Client: The target is a bacterial DUF3768 domain-containing protein.

Target sequence: MLTTHNPAKIAALNDAARKSFSGCRVYMTPGVQALYQTQAIAARVQAYDDFNQRNDPYGEHDFGSFEFCGETIFWKIEYYDLDFQMHSLDPSDPDITARVLTIMLGHEY

Starting minibinder sequence: RELFSPAFFRATLRLFDFFVKGGTKASDEKVYEYIEKMAEKYGFSEEEVEYMREMYEYIRELR

The predicted pose of the binder on its target:
């Protein structure tokens, strides 16, 4: 997907999915689960708002990281077609896009 | 060669990451069809399309 012609719409869809865990599939990697803090980590992901030009240069709100108990946690939203066969043709169109939110340790990315 | 657009580079980076992580089981023909659909939707030049195909083939050879 090239830079969308509406990055604000993509960011809004990503924010809504991330904050609610609705409208996306949410996965936590085995490394994250092994911290035995999944609820607290999920809450930090849902509350994440540390976007700036350096870490989010395209303004899509599709990736972030934070420190949690000495670990670096990464989260990422990926855009699939509805059959999970290929990348979505248009992440700004929820009718053709399945969102997957993955929460992982920095070395798992 | 002409300068590629920032929009094209962003899509290429997304697709590179997607393919490197094994995000699809699709055949080569499905991947090429996807690239053609992207080109039609977003107006990629023939040079940009060829670059995306070569990138995919390079990643495929690494696997």
């Amino acid at each position: 997907m090239l830079t969308t012609h509406n990055p604000a719409k993509i960011a809004a869809l990503n924010d809504a999915a991330r904050k609610s865990f609705s409208g996306c599939r949410v996965y936590m990697t085995p490394g994250v689960q092994a911290l035995y803090q999944t609820q607290a980590i999920a809450a930090r992901v849902q509350a994440y708002d540390d976007f700036n030009q350096r870490n989010d240069p395209y303004g899509e709100h599709d990736f972030g990281s934070f420190e949690f108990c000495g670990e670096t946690i990464f989260w990422k939203i990926e855009y699939y077609d509805l059959d999970f066969q290929m990348h979505s043709l248009d992440p700004s169109d929820p009718d053709i896009t399945a969102r997957v939110l993955t929460i992982m340790l920095g070395h798992e990315y | 060669r002409e300068l590629f657009s920032p929009a094209f580079f962003r899509a290429t980076l997304r697709l590179f990451d997607f393919f490197v992580k094994g995000g699809t089981k699709a055949s080569d023909e499905k991947v090429y069809e996807y690239i053609e659909k992207m080109a039609e939707k977003y107006g990629f030049s023939e040079e940009e399309v060829e670059y995306m195909r070569e990138m995919y083939e390079y990643i495929r050879e690494l696997r």

Consultant: All structures and binding effects discussed here are computed predictions, not measurements.

Client: Binder Ala7 touches target Leu2, while binder Arg10 rests against target Tyr58 and forms salt bridges with Glu60 and Asp62. True or false: p.Ala7Arg/p.Arg10Lys would cost some binding.

Consultant: True, a large loss is predicted, so the starting design remains the parent sequence. The variant has no reliable placement on the target. Lysine may not span the acidic pair as arginine does, or Arg7 may crowd its surroundings, but these effects cannot be separated.

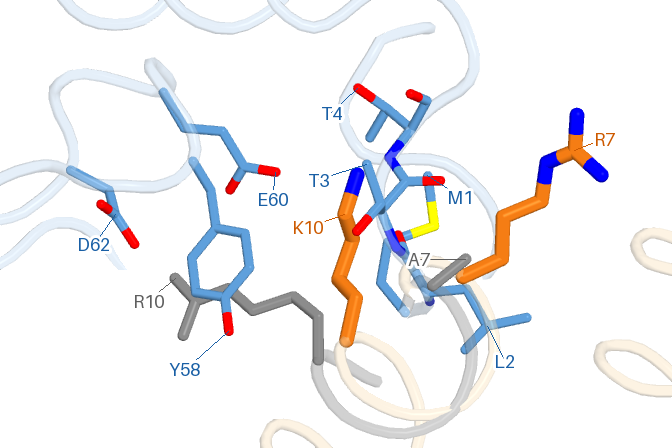
The p.Ala7Arg/p.Arg10Lys variant is laid onto the parent pose near target Leu2, Tyr58, Glu60 and Asp62, with old side chains gray, new ones orange and target residues blue. Each close-up shows one of several predicted models, with close polar atoms joined by dashes; the discussion ignores those that don't recur across predictions.

Client: Binder Tyr42, in the second helix, touches target Met1 and hydrogen-bonds to the Leu89 backbone. Does the binder attach better after p.Tyr42Trp?

Consultant: Yes, it is predicted to attach far better, and this becomes the parent sequence. Trp42 keeps the backbone bond and lies against target Thr3, Thr4 and Asp90. Binder Lys41 gains a backbone-to-backbone hydrogen bond with target Thr3, and binder Ala7 meets target His5. The larger ring plausibly helps settle the target's N-terminal segment against the binder.

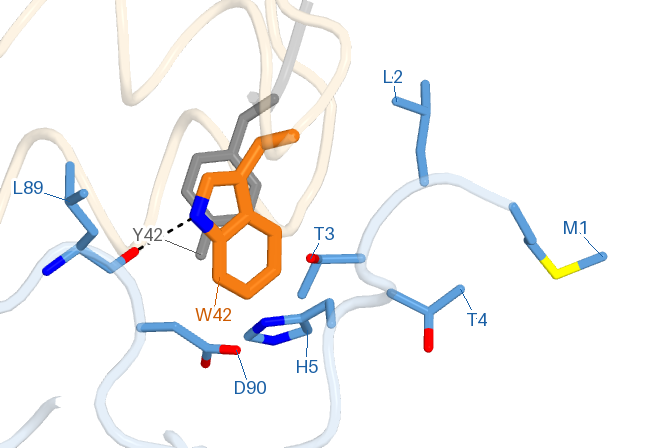
The p.Tyr42Trp mutation is shown with target Met1, Thr3, Thr4, Leu89 and Asp90.

Client: In the first helix, binder Arg14 forms a salt bridge with target Glu60 and contacts Tyr79, His87 and Pro91. Would p.Arg14Tyr bind more weakly than the parent sequence, or more strongly?

Consultant: Much more weakly, by prediction. Tyr14 reaches the same neighbours, but a hydrogen bond replaces the salt bridge. That suggests filling this space is not enough without the positive charge.

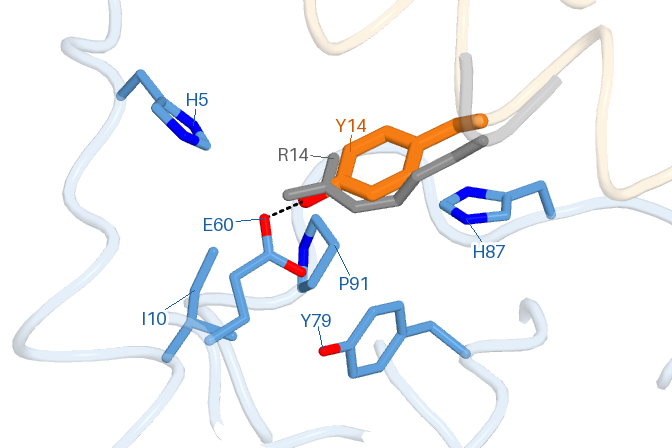
The p.Arg14Tyr mutation appears among target Glu60, Tyr79, His87 and Pro91.

Client: Binder Leu13 leans on target Tyr58, beside binder Arg14 and its bridge to target Glu60. Can I order p.Leu13Met/p.Arg14Glu without worrying about losing binding?

Consultant: No, predicted binding drops sharply, and no dependable bound arrangement emerges. Repulsion between binder Glu14 and target Glu60 is a likely cause, although the methionine could contribute.

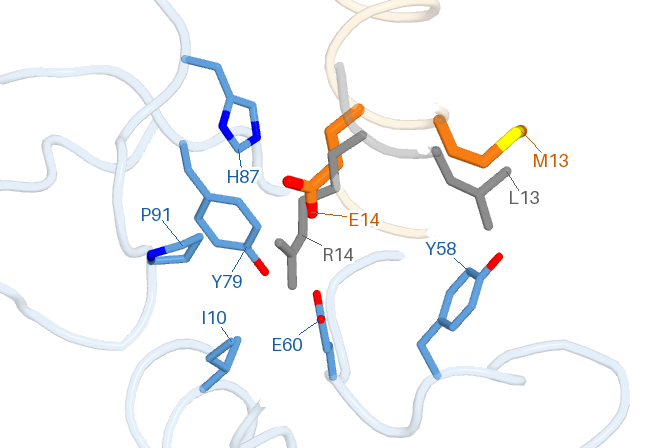
The p.Leu13Met/p.Arg14Glu mutations are drawn with target Tyr58, Glu60, Tyr79 and His87.

Client: Binder Pro6, early in the first helix, only grazes target His5. Is p.Pro6Tyr likely to make the binder stickier?

Consultant: No, it is modelled as far less sticky. Tyr6 does sit against target His5, but binder Lys41 loses its backbone bond and packing with target Thr3. The ring may displace the target's N-terminal segment, or proline may matter for starting the binder's helix.

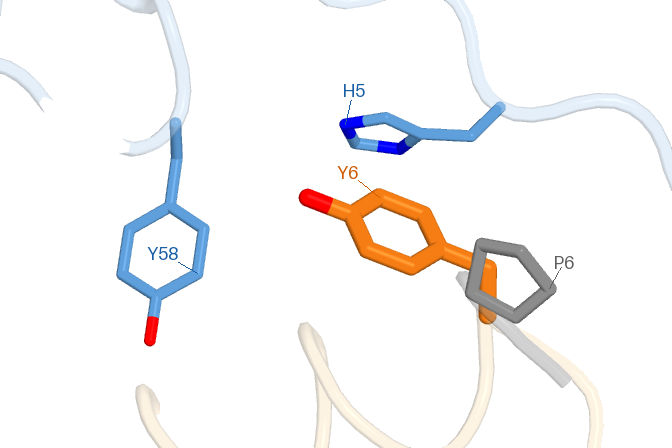
The p.Pro6Tyr mutation is shown beside target His5 and Tyr58.

Client: Next door, binder Ala7 also touches target His5. True or false: p.Ala7Thr would cost some binding.

Consultant: True, predicted binding falls. Thr7 still touches target His5, but binder Lys41 again loses its hold on target Thr3. A branched side chain may fit less comfortably here, and threonine generally favors helices less than alanine does.

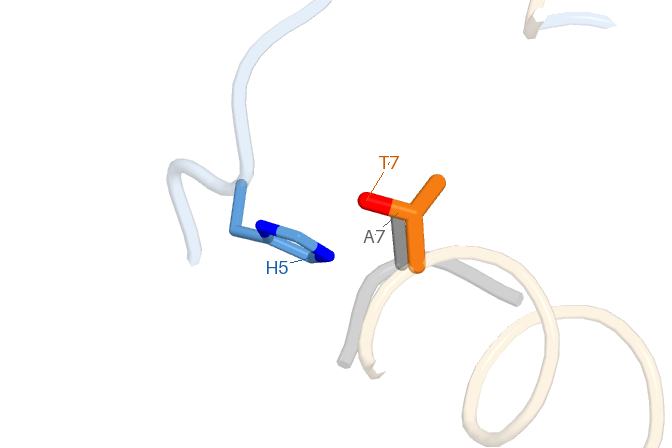
The p.Ala7Thr mutation is drawn next to target His5.

Client: Binder Phe18, in the first helix, nestles against target Tyr80, Met86 and His87, while binder Pro6 skims target His5. Does p.Pro6Ile/p.Phe18Leu attach better than the parent sequence?

Consultant: No, it is expected to attach far less well, and its position on the target is uncertain. Leucine may be a poor substitute for the flat aromatic ring. However, replacing Pro6 with tyrosine is also costly, so either mutation could be responsible.

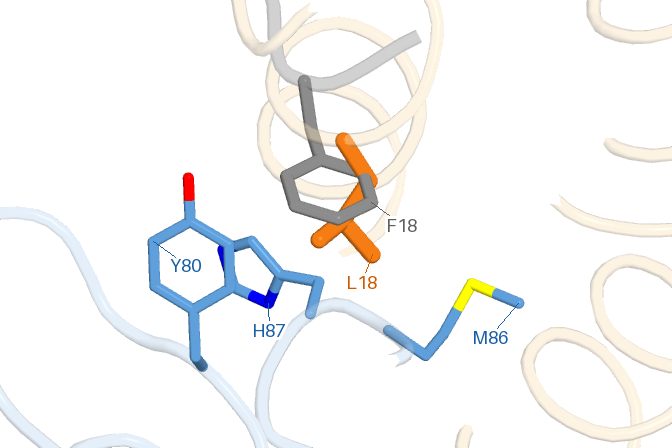
The p.Phe18Leu mutation is shown near target Tyr80, Met86 and His87, with the variant laid onto the parent pose.

Client: Binder Arg14 pairs with target Glu60, and binder Phe18 meets target Tyr80, Met86 and His87. Would p.Arg14Tyr/p.Phe18Trp make binding weaker or stronger?

Consultant: Far weaker, in the prediction. Tyr14 again gives up the salt bridge. Trp18 keeps target Met86 and His87 but loses Tyr80, and binder Thr24 lets go of target Gln85 and Met86. Since p.Arg14Tyr is very damaging alone, the tryptophan's share is unclear.

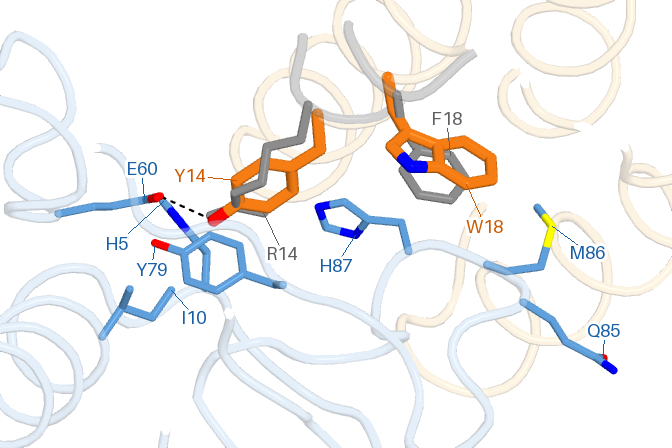
The p.Arg14Tyr/p.Phe18Trp mutations appear with target Glu60, Tyr79, Gln85, Met86 and His87.

Client: Binder Arg10 touches target His5 and Tyr58 and bridges Glu60 and Asp62. Further along that helix, binder Lys21 pairs with target Glu78. Can I order p.Arg10Lys/p.Lys21His without risking binding?

Consultant: No, a steep drop is expected. Lys10 keeps the salt bridge to target Asp62 but not to Glu60. His21, probably mostly uncharged, loses target Glu78 and merely brushes Lys76. Poorer charge pairing at either position could explain the result.

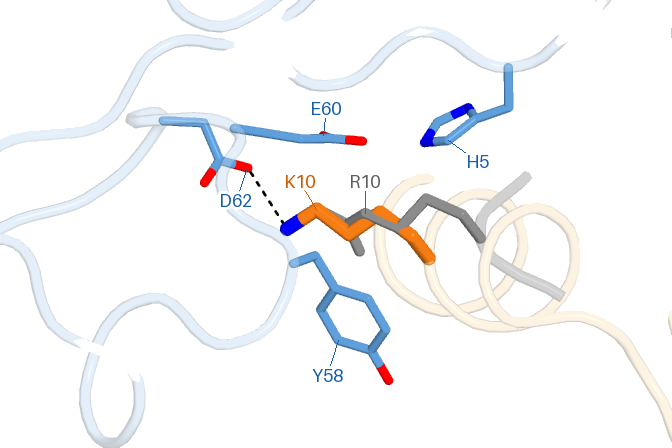
The p.Arg10Lys mutation is shown with target His5, Tyr58, Glu60 and Asp62.

Client: Binder Ala26, in the loop between the helices, hardly reaches target Met86. Is p.Ala26Gln likely to make the binder stickier?

Consultant: No, predicted binding is about unchanged, so the parent sequence stays. Gln26 hydrogen-bonds to the target's Gln85 backbone and rests on Met86, while binder Thr24 loses its contact with that methionine. The gains and the loss may simply cancel.

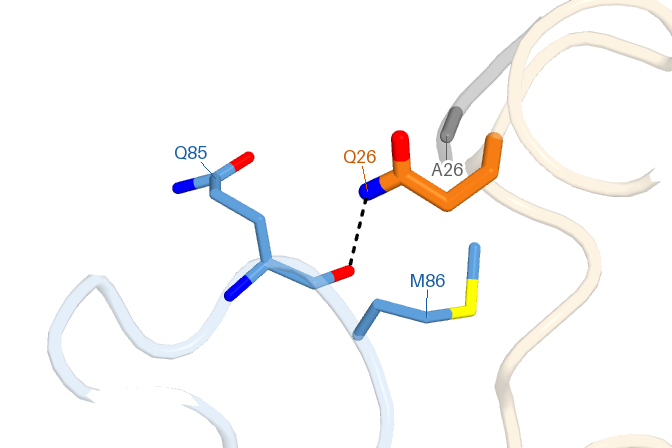
The p.Ala26Gln mutation is drawn beside target Gln85 and Met86.

Client: Binder Thr12, in the first helix, has no consistent target contact, while Met38, in the second, touches target Leu89. True or false: p.Thr12Ala/p.Met38Ala would cost some binding.

Consultant: True, and the computed loss is large. Ala12 likewise has no steady partner, and Ala38 scarcely reaches target Leu89. The backbone-to-backbone bond between binder Lys41 and target Thr3 also disappears. Lost hydrophobic packing at position 38 is the natural suspect, though this variant does not isolate it.

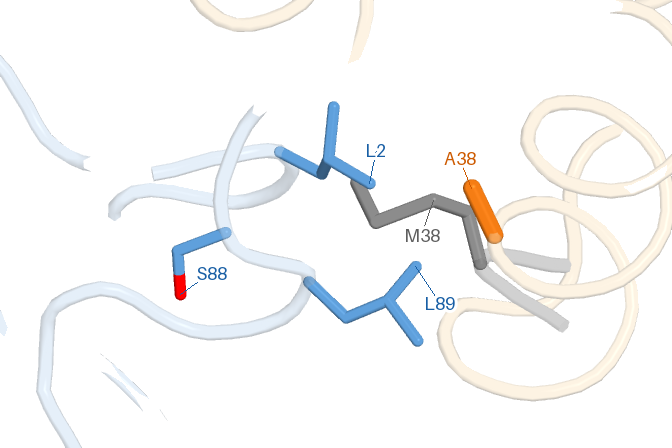
The p.Met38Ala mutation appears with target Leu2, Ser88 and Leu89.

Client: Back to binder Phe18, against target Tyr80, Met86 and His87. Does the binder attach better after p.Phe18Met?

Consultant: No, modelled attachment is much poorer. Met18 retains only target Met86, and binder Leu15 loses target His87. A flexible hydrophobic chain apparently cannot reproduce the phenyl ring's fit against the target's aromatic residues.

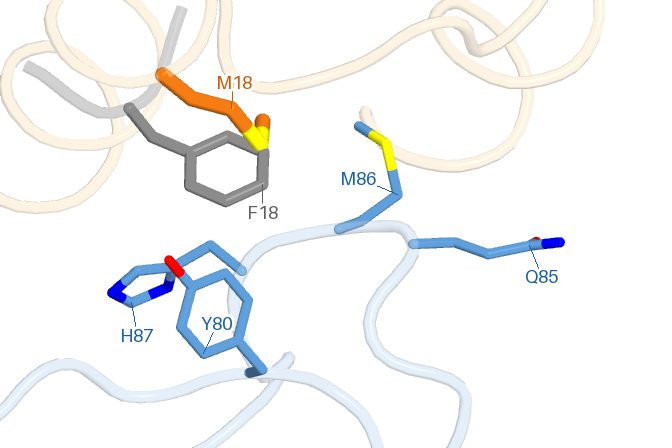
The p.Phe18Met mutation is shown among target Tyr80, Gln85, Met86 and His87.

Client: Binder Tyr34, in the second helix, lies against target Met86, His87 and Leu89 and hydrogen-bonds to the Ser88 backbone. Binder Arg10 bridges target Glu60 and Asp62. Would p.Arg10Asn/p.Tyr34Trp bind more weakly or more strongly?

Consultant: Far more weakly, the prediction says, with no trustworthy pose from which to read contacts. Asparagine lacks arginine's charge and reach, while tryptophan is bulkier than tyrosine and lacks its hydroxyl. Either could disrupt the fit.

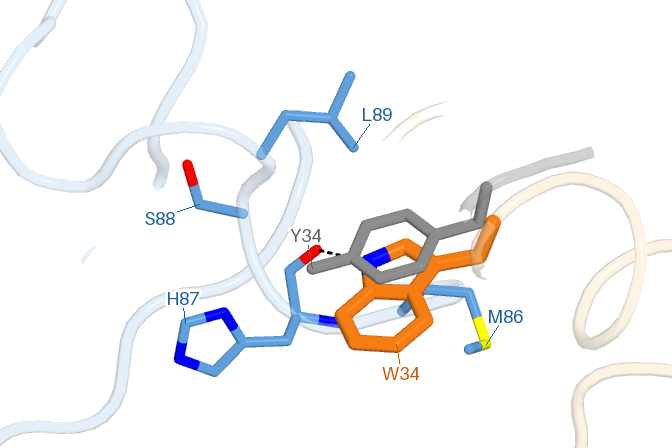
The p.Tyr34Trp mutation is drawn with target Met86, His87, Ser88 and Leu89.

Client: Suppose only binder Tyr34 changes, where it lines the target loop from Met86 to Leu89. Can I order p.Tyr34Asn and expect to keep binding?

Consultant: No, binding is predicted to fall heavily, and the variant finds no convincing placement. Asparagine can form hydrogen bonds, but it is probably too short to reach the target's Ser88 backbone or cover the loop as the ring does.

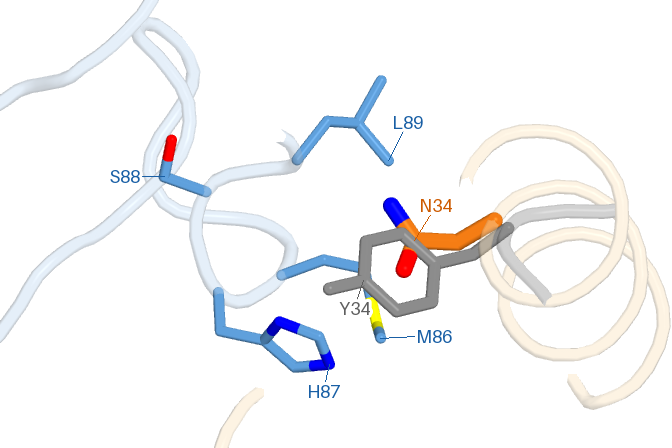
The p.Tyr34Asn mutation appears beside target Met86, His87, Ser88 and Leu89.

Client: Binder Ala26 in the loop and Val31 in the second helix both make only glancing contact with target Met86. Is p.Ala26Gln/p.Val31Ile likely to be stickier?

Consultant: Yes, it is predicted to be stickier and becomes the parent sequence. Both new side chains press against target Met86, and Gln26 hydrogen-bonds to target Gln85. Binder Thr24 keeps its contacts this time. Because p.Ala26Gln alone changes little, the gain probably comes from isoleucine's extra carbon reaching the methionine, either by itself or together with the glutamine.

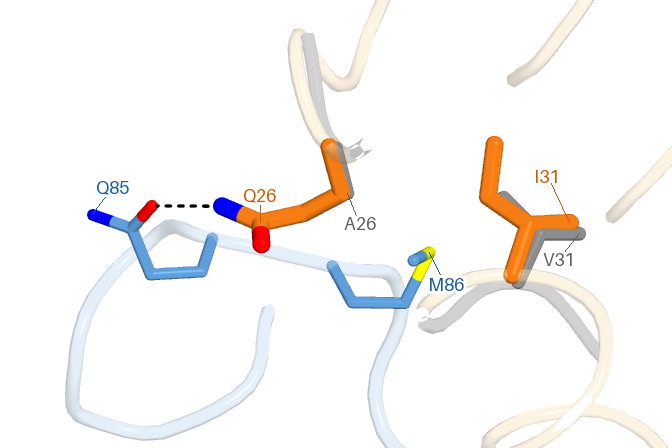
The p.Ala26Gln/p.Val31Ile mutations are shown with target Gln85 and Met86.

Client: Binder Ala11, in the first helix, has no steady partner. Binder Lys41, in the second, hydrogen-bonds through its backbone to target Thr3 and touches Asp90. True or false: p.Ala11Gln/p.Lys41Tyr would cost some binding.

Consultant: True, computed binding declines. Gln11 bonds to the target's Leu89 backbone, while Tyr41 bonds to target Asp90 and contacts Thr3, Leu89 and Ile96. However, the hydrogen bonding to target Thr3 disappears, as does the bridge from binder Arg10 to target Asp62. The added contacts seem not to repay those losses.

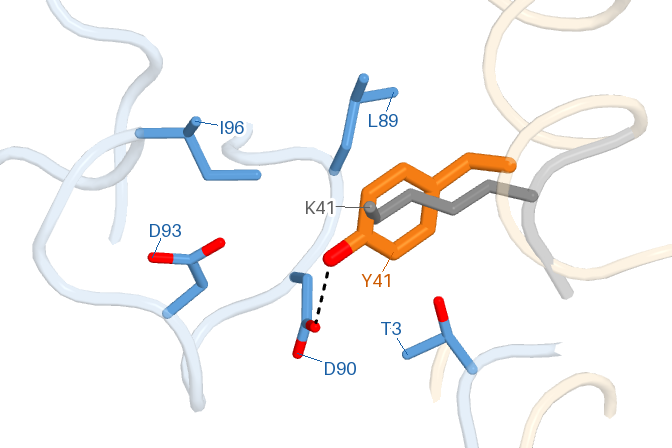
The p.Lys41Tyr mutation is drawn among target Thr3, Leu89, Asp90 and Ile96.

Client: Binder Arg14 still pairs with target Glu60 and lies along Tyr79, His87 and Pro91. Does p.Arg14Glu alone improve attachment?

Consultant: No, predicted attachment is far worse, with no credible bound pose. Reversing the charge probably turns attraction to target Glu60 into repulsion. Together with the tyrosine result, this points to a need for arginine's charge and perhaps its shape.

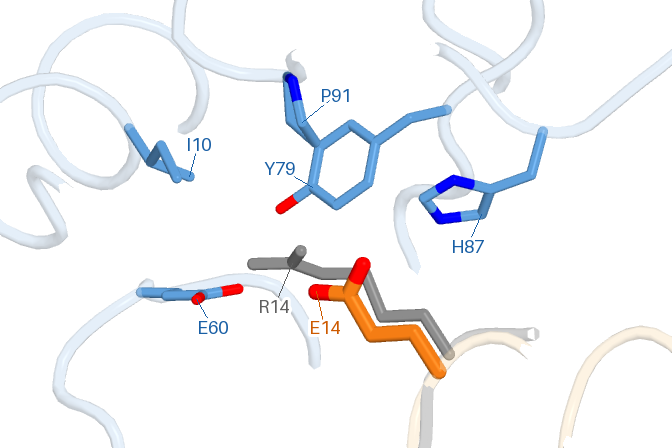
The p.Arg14Glu mutation appears with target Glu60, Tyr79, His87 and Pro91.

Client: Which design comes out best overall?

Consultant: The one carrying p.Ala26Gln/p.Val31Ile/p.Tyr42Trp, which is predicted to bind far better than the starting design and has a confidently modelled interface.

Final sequence: RELFSPAFFRATLRLFDFFVKGGTKQSDEKIYEYIEKMAEKWGFSEEEVEYMREMYEYIRELR

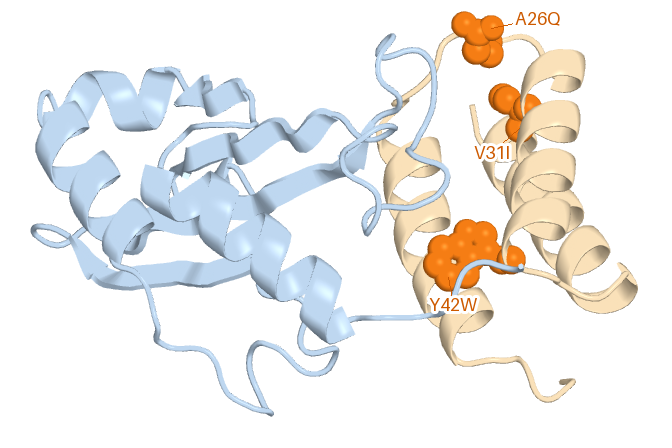
The whole final complex shows the target in pale blue and the binder in pale orange, with side chains that differ from the start as orange spheres.

Client: What does this target want from a binder?

Consultant: On the binder's first helix, the predictions favor long, positive arginines at 10 and 14, facing the target's acidic Glu60 and Asp62 patch, although Arg10 is never changed alone. They also favor a phenyl ring at 18 against target Tyr80, Met86 and His87.

On the second helix, they favor Tyr34 and Trp42, aromatic residues that combine packing with hydrogen bonds to the target's backbone. Tryptophan also reaches the target's N-terminal segment. Hydrophobic Ile31, with polar Gln26 in the binder's loop, suits target Met86 and Gln85, and a long hydrophobic side chain at binder position 38 probably suits target Leu89.

They argue against removing or reversing the charge of binder Arg14, giving up the rings at 18 and 34, or enlarging Pro6 and Ala7. New contacts seem a poor trade when they cost the existing salt bridges or the backbone pairing between binder Lys41 and target Thr3.